Interviewer: The target is a MaoC/PaaZ C-terminal domain-containing protein from Actinomycetes.

Target sequence: MRSGELHPLGPVAMTESEIRAFAEQWDPLPIHVGDGGPFGGVIASGLHTFAVFQRLAVDAAYSSWAVVAGRAIREMVLPRPVFPGDVLTGWVRINRAAPPRNGMVQLEVEGRLANQHNEPVLTLLIASYVQTRAAFDHSVE

Starting nanobody: DVQLQESGGGLVQAGGSLRLSCAASGSTSNIVLMGWWRQAPGKEREFVARINTKGNADLADSVKGRFTISIDSAENTLALQMNRLKPEDTAVYYCFAQTEDSYWGQGTQVTVSS

The two are predicted to dock like this:
């Protein structure tokens, strides 16, 4: 079994104003814009939580990988709401790399964000294609 | 697990200095990042400073030039030197450490009087 290097993400604060602004533009369900809901206030869109993960992952890891083409999100789970004031941390890592084919490697990438109580708010399993040279030099043993 | 203990908070006049400390114990070999966040009454917790195992530090714009973050690796102690304190720096200051999980201290109160 192979485990890759963990690339830490965050911490990043999820403010109420950011939650509302994102939702108003991209996911204006009442639970995300404050028009009602079961949580006593807004919660972040799951799309917002994924966008935060993606930005952090680009800054922490993906920029140094030679990402070339097409990704699949094989699994995205949102186990717990993200509330205003939550502080998210997490990580991204390469779980495995498929054998090279035509100068490219398919990576299985795993990601997680958790709140300040270490309760998961996002887990991800992603397929990405990278150029063989850069991916192996930076992420996989 | 990692346990974090802050110390060094207190009351200080504007323009003064304080040095906060955070002692880490437990499974400390897996720590990849440590830092400080703060929370003022009625506000959300905000970033102050962080430092990685290579000694690279990052500070919030509001404290650059006034605060310095450092690690004493011999004592597993994170420090925050706070100079030229302002009333808006009044907050509970939380130490954090990140392994695969994140860990937070209980917080230490800093109060800056005018």
């Amino acid at each position: 079994m192979r485990s890759g290097e963990l690339h830490p993400l965050g911490p990043v604060a999820m403010t109420e104003s950011e939650i509302r602004a994102f939702a108003e533009q991209w996911d204006p369900l009442p639970i995300h814009v404050g028009d009602g809901g079961p949580f006593g206030g807004v919660i972040a869109s799951g799309l917002h939580t994924f966008a935060v993960f993606q930005r952090l992952a680009v800054d922490a890891a993906y920029s140094s990988w030679a990402v070339v083409a097409g990704r699949a999100i094989r699994e995205m789970v949102l186990p717990r709401p993200v509330f205003p004031g939550d502080v998210l941390t997490g990580w991204v890592r390469i779980n495995r790399a498929a054998p090279p084919r035509n100068g490219m490697v398919q990576l299985e990438v795993e990601g997680r964000l958790a709140n300040q109580h270490n309760e998961p708010v996002l887990t991800l399993l992603i397929a990405s294609y990278v150029q063989t040279r850069a991916a192996f030099d930076h992420s996989v043993e | 697990d990692v346990q974090l203990q802050e110390s060094g908070g207190g009351l200080v006049q504007a323009g003064g200095s304080l040095r906060l400390s955070c002692a880490a114990s437990g499974s400390t070999s897996n720590i990849v990042l440590m830092g400080w966040w703060r929370q003022a009454p009625g506000k959300e917790r905000e970033f102050v400073a962080r430092i990685n195992t290579k000694g690279n530090a990052d500070l919030a714009d509001s404290v650059k030039g006034r605060f310095t973050i450092s690690i004493d690796s011999a004592e597993n102690t994170l420090a925050l030197q706070m100079n030229r304190l302002k009333p808006e720096d009044t907050a509970v200051y939380y130490c954090f450490a990140q392994t695969e999980d994140s860990y937070w201290g209980q917080g230490t109160q800093v109060t800056v009087s005018s």

Designer: Every structure and every shift in binding here comes from computation, not experiment.

Interviewer: Numbering straight along each chain, the first trial makes Arg50→His, Gln98→Met and Ser102→Phe in the binder. What happens?

Designer: Arg50 grazes target Gly10. In the CDR3 loop, Gln98 touches target Pro8 and hydrogen-bonds to the Leu9 and Gly90 backbone, while Ser102 bonds to target Thr89 and Asn118. The variant ranks worse, with no reliable pose. Losing polar side chains may hurt, but no single replacement can be blamed.

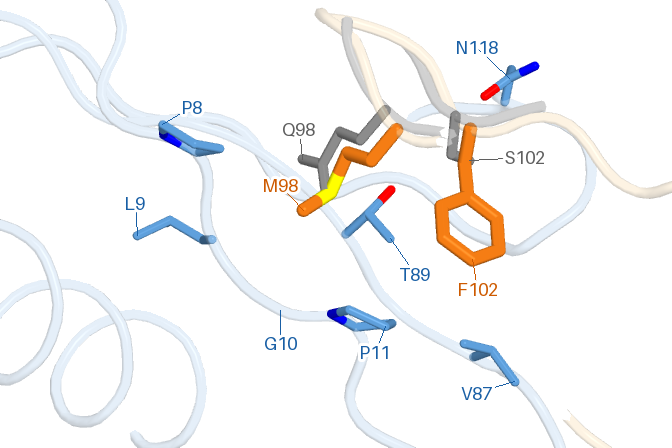
Gln98→Met and Ser102→Phe near target Leu9, Thr89 and Asn118, with old side chains gray, new ones orange and target residues blue. Only one of the repeated predictions is pictured each time, with dashes for its possible hydrogen bonds; only those that persist from model to model count as bonds in the text.

Interviewer: What about Ile31→Leu, Gln98→Asn and Ser102→Gly?

Designer: Ile31, in CDR1, has no stable contact, while the other two make the bonds just described. Predicted affinity decreases, and the binder's placement is uncertain. Asparagine may be too short to reach the target backbone, though it isn't tested alone.

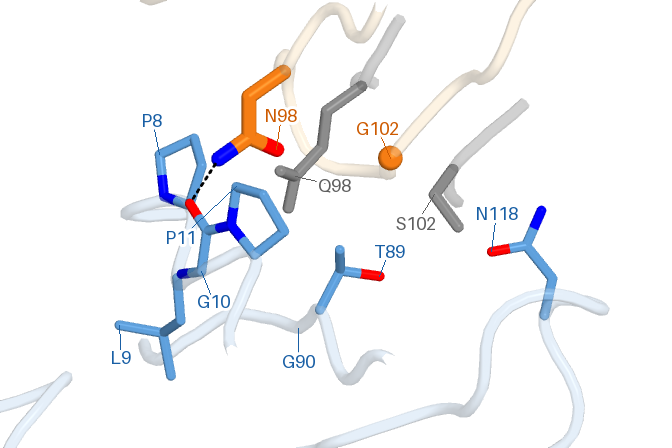
Gln98→Asn and Ser102→Gly near target Leu9, Gly90 and Asn118.

Interviewer: And Tyr103→Glu by itself?

Designer: This CDR3 tyrosine makes no lasting contact with the target. Replacing it is predicted to weaken binding, and no dependable pose emerges. Contacts don't explain that; perhaps the ring supports the binder's own loop.

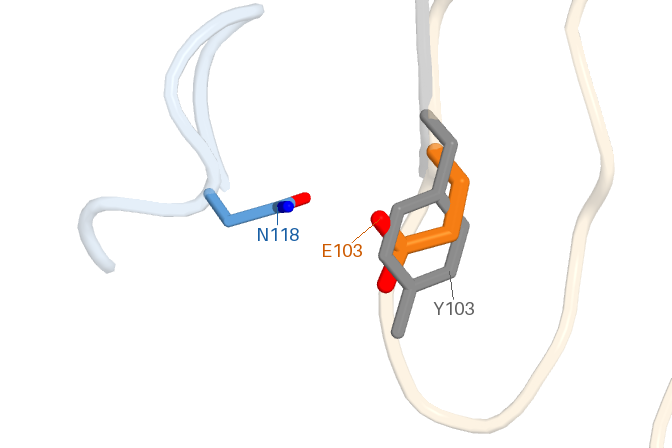
Tyr103→Glu with target Asn118.

Interviewer: How do Ile31→Leu, Asp58→Asn and Ser102→Gly fare together?

Designer: Neither Ile31 nor CDR2's Asp58 steadily touches the target, whereas Ser102 bonds to its Thr89 and Asn118. The variant ranks about the same, so the start remains the running best. Gly102 still bonds to target Asn118 through its backbone. Binder Leu33 gains target Pro8, while binder Trp37 and Gln98 lose their links to Ala13 and Leu9. The serine hydroxyl seems dispensable in this combination.

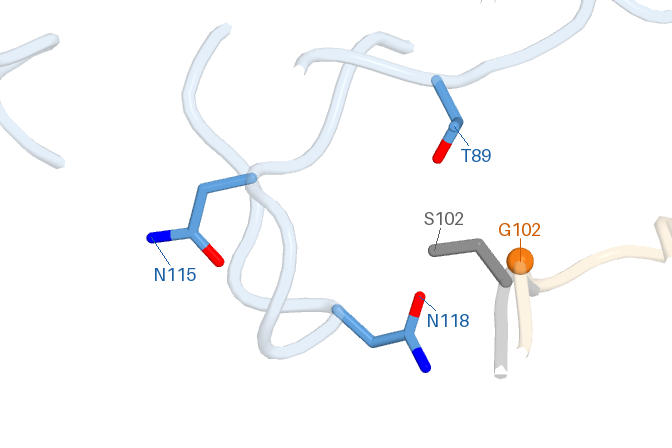
Ser102→Gly with target Thr89, Asn115 and Asn118.

Interviewer: What does Ser102→Asn do?

Designer: It puts an amide where serine meets target Thr89 and Asn118. Predicted affinity decreases. With no trustworthy pose, I can only suggest that this short amide fits the nearby bonding partners poorly.

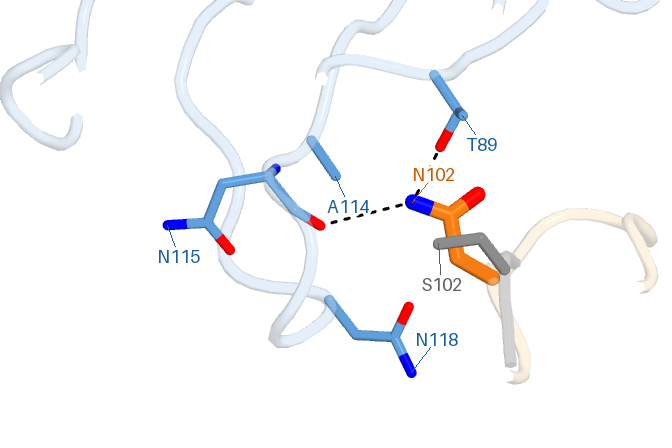
Ser102→Asn with target Thr89, Asn115 and Asn118.

Interviewer: And Asp101→Ser?

Designer: Binder Asp101 forms a salt bridge with target Arg112 and rests against Asn118. Predicted affinity is essentially unchanged, and the replacement isn't kept. Serine only brushes Asn118, and both the bridge and binder Gln98's bond to target Leu9 disappear. The charge pair apparently adds little, as is common when water competes for the charges.

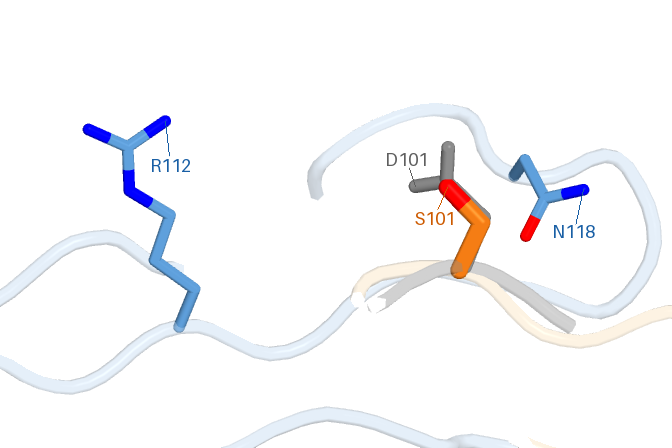
Asp101→Ser with target Arg112 and Asn118.

Interviewer: What comes of Tyr103→Thr?

Designer: Again, the tyrosine has no steady partner on the target. This variant ranks worse and can't be placed with confidence. Since charged and neutral replacements both fare poorly, losing the tyrosine is the likelier cause.

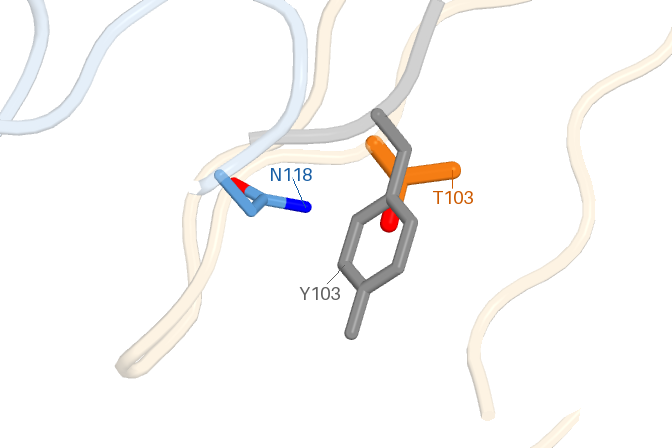
Tyr103→Thr with target Asn118.

Interviewer: How about Gln98→Tyr?

Designer: The glutamine lies against target Pro8 and bonds to the backbone of Leu9 and Gly90. Tyrosine is predicted to weaken binding. Its contacts are unclear, but a bulky ring probably can't reproduce the bonds of a flexible amide.

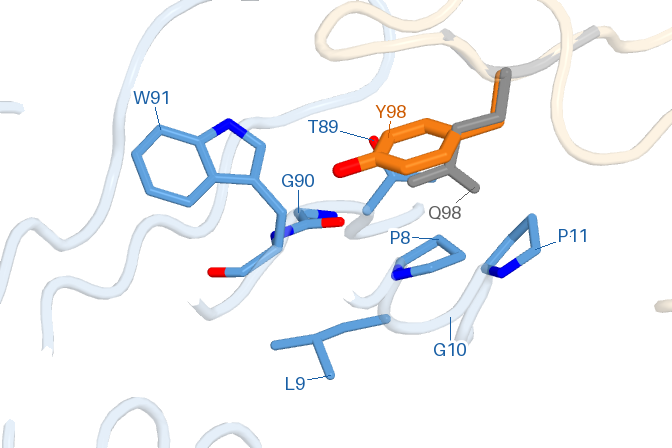
Gln98→Tyr laid onto the earlier pose, near target Pro8, Leu9 and Gly90.

Interviewer: What happens with Val32→Trp and Asn56→Lys?

Designer: Val32, in CDR1, touches target Pro8, and Asn56, in CDR2, has no stable contact. The pair is predicted to strengthen binding and becomes the running best. Trp32 keeps Pro8 and reaches target Leu6 and Trp91, although binder Ser102 loses its bond to Thr89. Lys56 stays out of the interface. Covering that hydrophobic patch with a broad ring plausibly helps, but the replacements aren't tested separately.

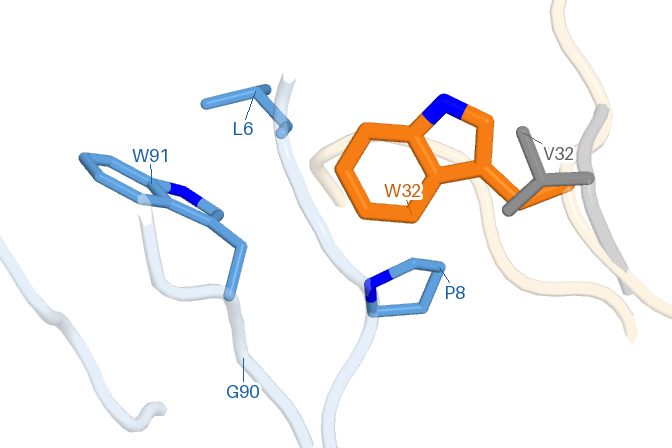
Val32→Trp with target Leu6, Pro8 and Trp91.

Interviewer: On that design, what about Phe96→Tyr, Glu100→Lys and Asp101→Leu?

Designer: These CDR3 residues all touch the target: Phe96 at Pro11 and Thr89, Glu100 at Leu6, and Asp101 at Asn118. The combination ranks worse and has no convincing pose. A more positive loop may be unwelcome near target Arg112, or the added hydroxyl may fit badly.

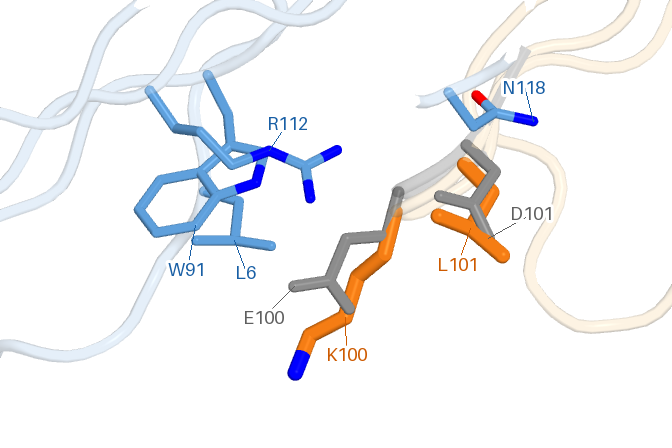
Glu100→Lys and Asp101→Leu near target Leu6, Arg112 and Asn118.

Interviewer: And Ser102→Gln?

Designer: Serine now sits against target Thr89 and bonds to Asn118. Predicted affinity increases greatly, making this the running best. Gln102 hydrogen-bonds to the target backbone at Val87 and Asn115, bonds to Thr89, and nestles against Val87, Thr89 and Gln116. Its own backbone still holds Asn118. Being one carbon longer than asparagine probably lets its amide reach these partners.

Elsewhere, binder Leu33 gains target Pro11, and binder Glu44 nears the like-charged target Glu16. Binder Trp37, Phe96 and Gln98 lose links to Val12, Thr89 and Gly90 respectively, apparently an affordable cost.

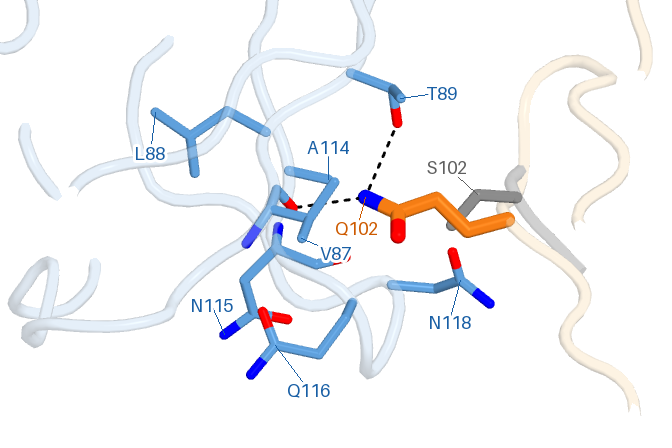
Ser102→Gln with target Val87, Thr89, Asn115 and Gln116.

Interviewer: How do Ile31→Leu, Leu33→Gly and Asn52→Asp turn out?

Designer: Of these binder residues, only Leu33 consistently touches the target, at Pro11. The variant ranks better, and all three replacements carry forward. None of the new residues makes a steady contact, so the interface doesn't explain the gain.

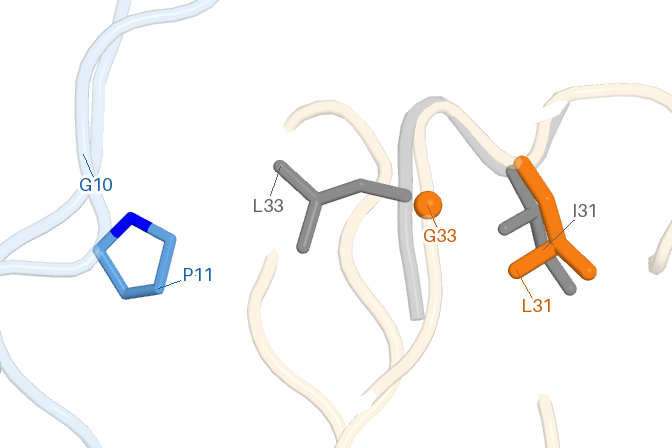
Leu33→Gly and Ile31→Leu with target Gly10 and Pro11.

Interviewer: What about Trp32→Tyr with Phe96→Pro?

Designer: Trp32 covers target Leu6, Pro8 and Trp91, and Phe96 leans on target Pro11. The pair is predicted to weaken binding sharply, leaving no reliable pose. Tyrosine offers less surface, while proline removes an aromatic ring and may distort the strand entering CDR3. Either could be responsible.

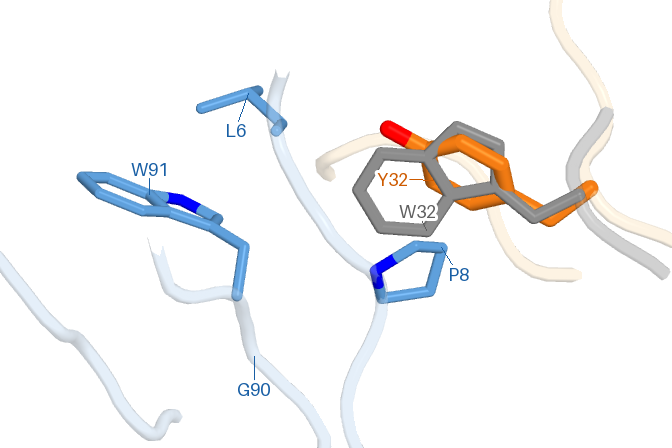
Trp32→Tyr laid onto the earlier pose, near target Leu6, Pro8 and Trp91.

Interviewer: And Phe96→His with Gln102→Leu?

Designer: Phe96 meets target Pro11, and Gln102's side chain bonds to target Val87, Thr89 and Asn115. This variant ranks far worse. His96 still touches Pro11, but Leu102 keeps only contact with Thr89 and the backbone bond to Asn118. Binder Trp37 regains target Val12, binder Arg50 bonds to Pro11's backbone, and binder Gln98 leaves Thr89. I suspect the missing amide, though histidine may contribute.

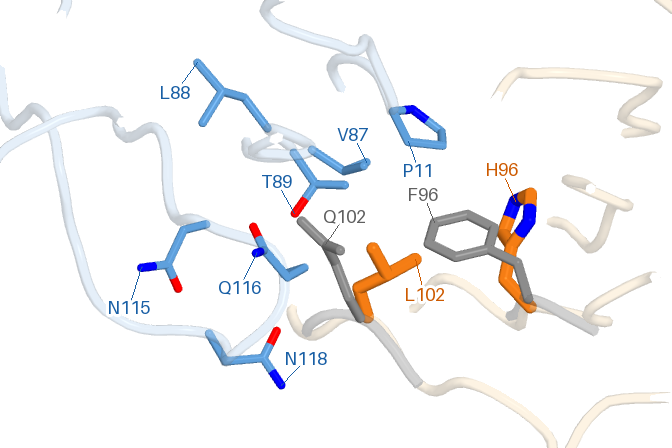
Gln102→Leu and Phe96→His near target Pro11, Val87, Thr89 and Asn115.

Interviewer: What do Arg50→Gly, Phe96→Arg and Gln98→Arg do?

Designer: Arg50 skims target Gly10 and Pro11, Phe96 rests on Pro11, and Gln98 touches target Thr89 and bonds to Leu9's backbone. Predicted affinity decreases steeply, and the pose is unresolved. Long, charged side chains probably suit this uncharged surface poorly, although the three effects can't be separated.

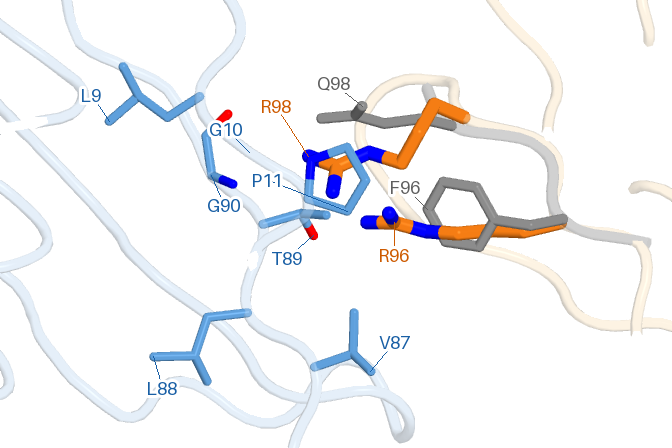
Gln98→Arg and Phe96→Arg laid onto the earlier pose, near target Leu9, Pro11 and Thr89.

Interviewer: And Gln102→Leu alone?

Designer: The glutamine's amide links target Val87, Thr89 and Asn115. Leucine ranks far worse than the running best. It touches target Pro11 and Thr89 and keeps the backbone bond to Asn118, but its side chain can't hydrogen-bond. Binder Gln98 again leaves Thr89. Binder Trp37 gains target Val12, binder Arg50 bonds to Gly10's backbone, and binder Glu44 moves away from Glu16, yet these don't compensate. The drop needs no change at position 96, which points to the amide's bonds.

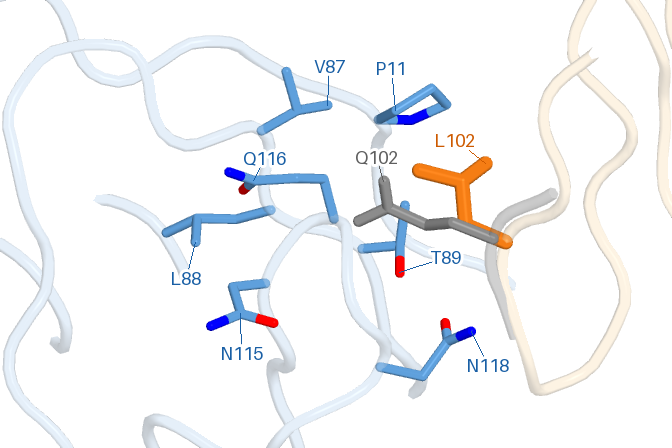
Gln102→Leu with target Pro11, Val87, Thr89 and Asn115.

Interviewer: Which design is best overall?

Designer: The one carrying Ile31→Leu, Val32→Trp, Leu33→Gly, Asn52→Asp, Asn56→Lys and Ser102→Gln. It ranks far better than the start, and its interface is confidently predicted.

Its sequence: DVQLQESGGGLVQAGGSLRLSCAASGSTSNLWGMGWWRQAPGKEREFVARIDTKGKADLADSVKGRFTISIDSAENTLALQMNRLKPEDTAVYYCFAQTEDQYWGQGTQVTVSS

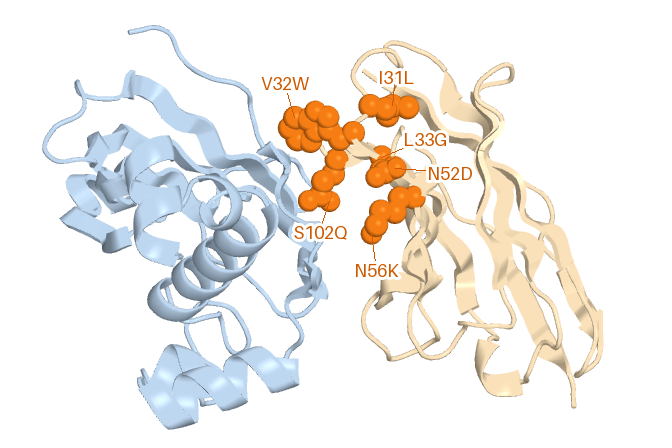
The final complex, with the target pale blue, the binder pale orange and side chains that differ from the start as orange spheres.

Interviewer: So what does this target want from a binder?

Designer: The predictions favor hydrogen bonds to its backbone, flanked by aromatic packing. The clearest preference is glutamine at binder position 102, reaching target Val87, Thr89 and Asn115. They also favor keeping binder Gln98 against target Leu9. Tryptophan at binder position 32, over target Leu6, Pro8 and Trp91, and phenylalanine at 96, on target Pro11, look favorable too, though only from combined replacements. The binder's framework residues Trp37, Glu44 and Trp104 complete the interface around target Gly85 and Val87, but are never varied.

In the binder, the predictions argue against asparagine or leucine at 102, tyrosine at 98 and, less certainly, proline at 96 or arginine at 96 and 98. The salt bridge from Asp101 looks optional, whereas Tyr103 seems worth keeping even without a steady target contact.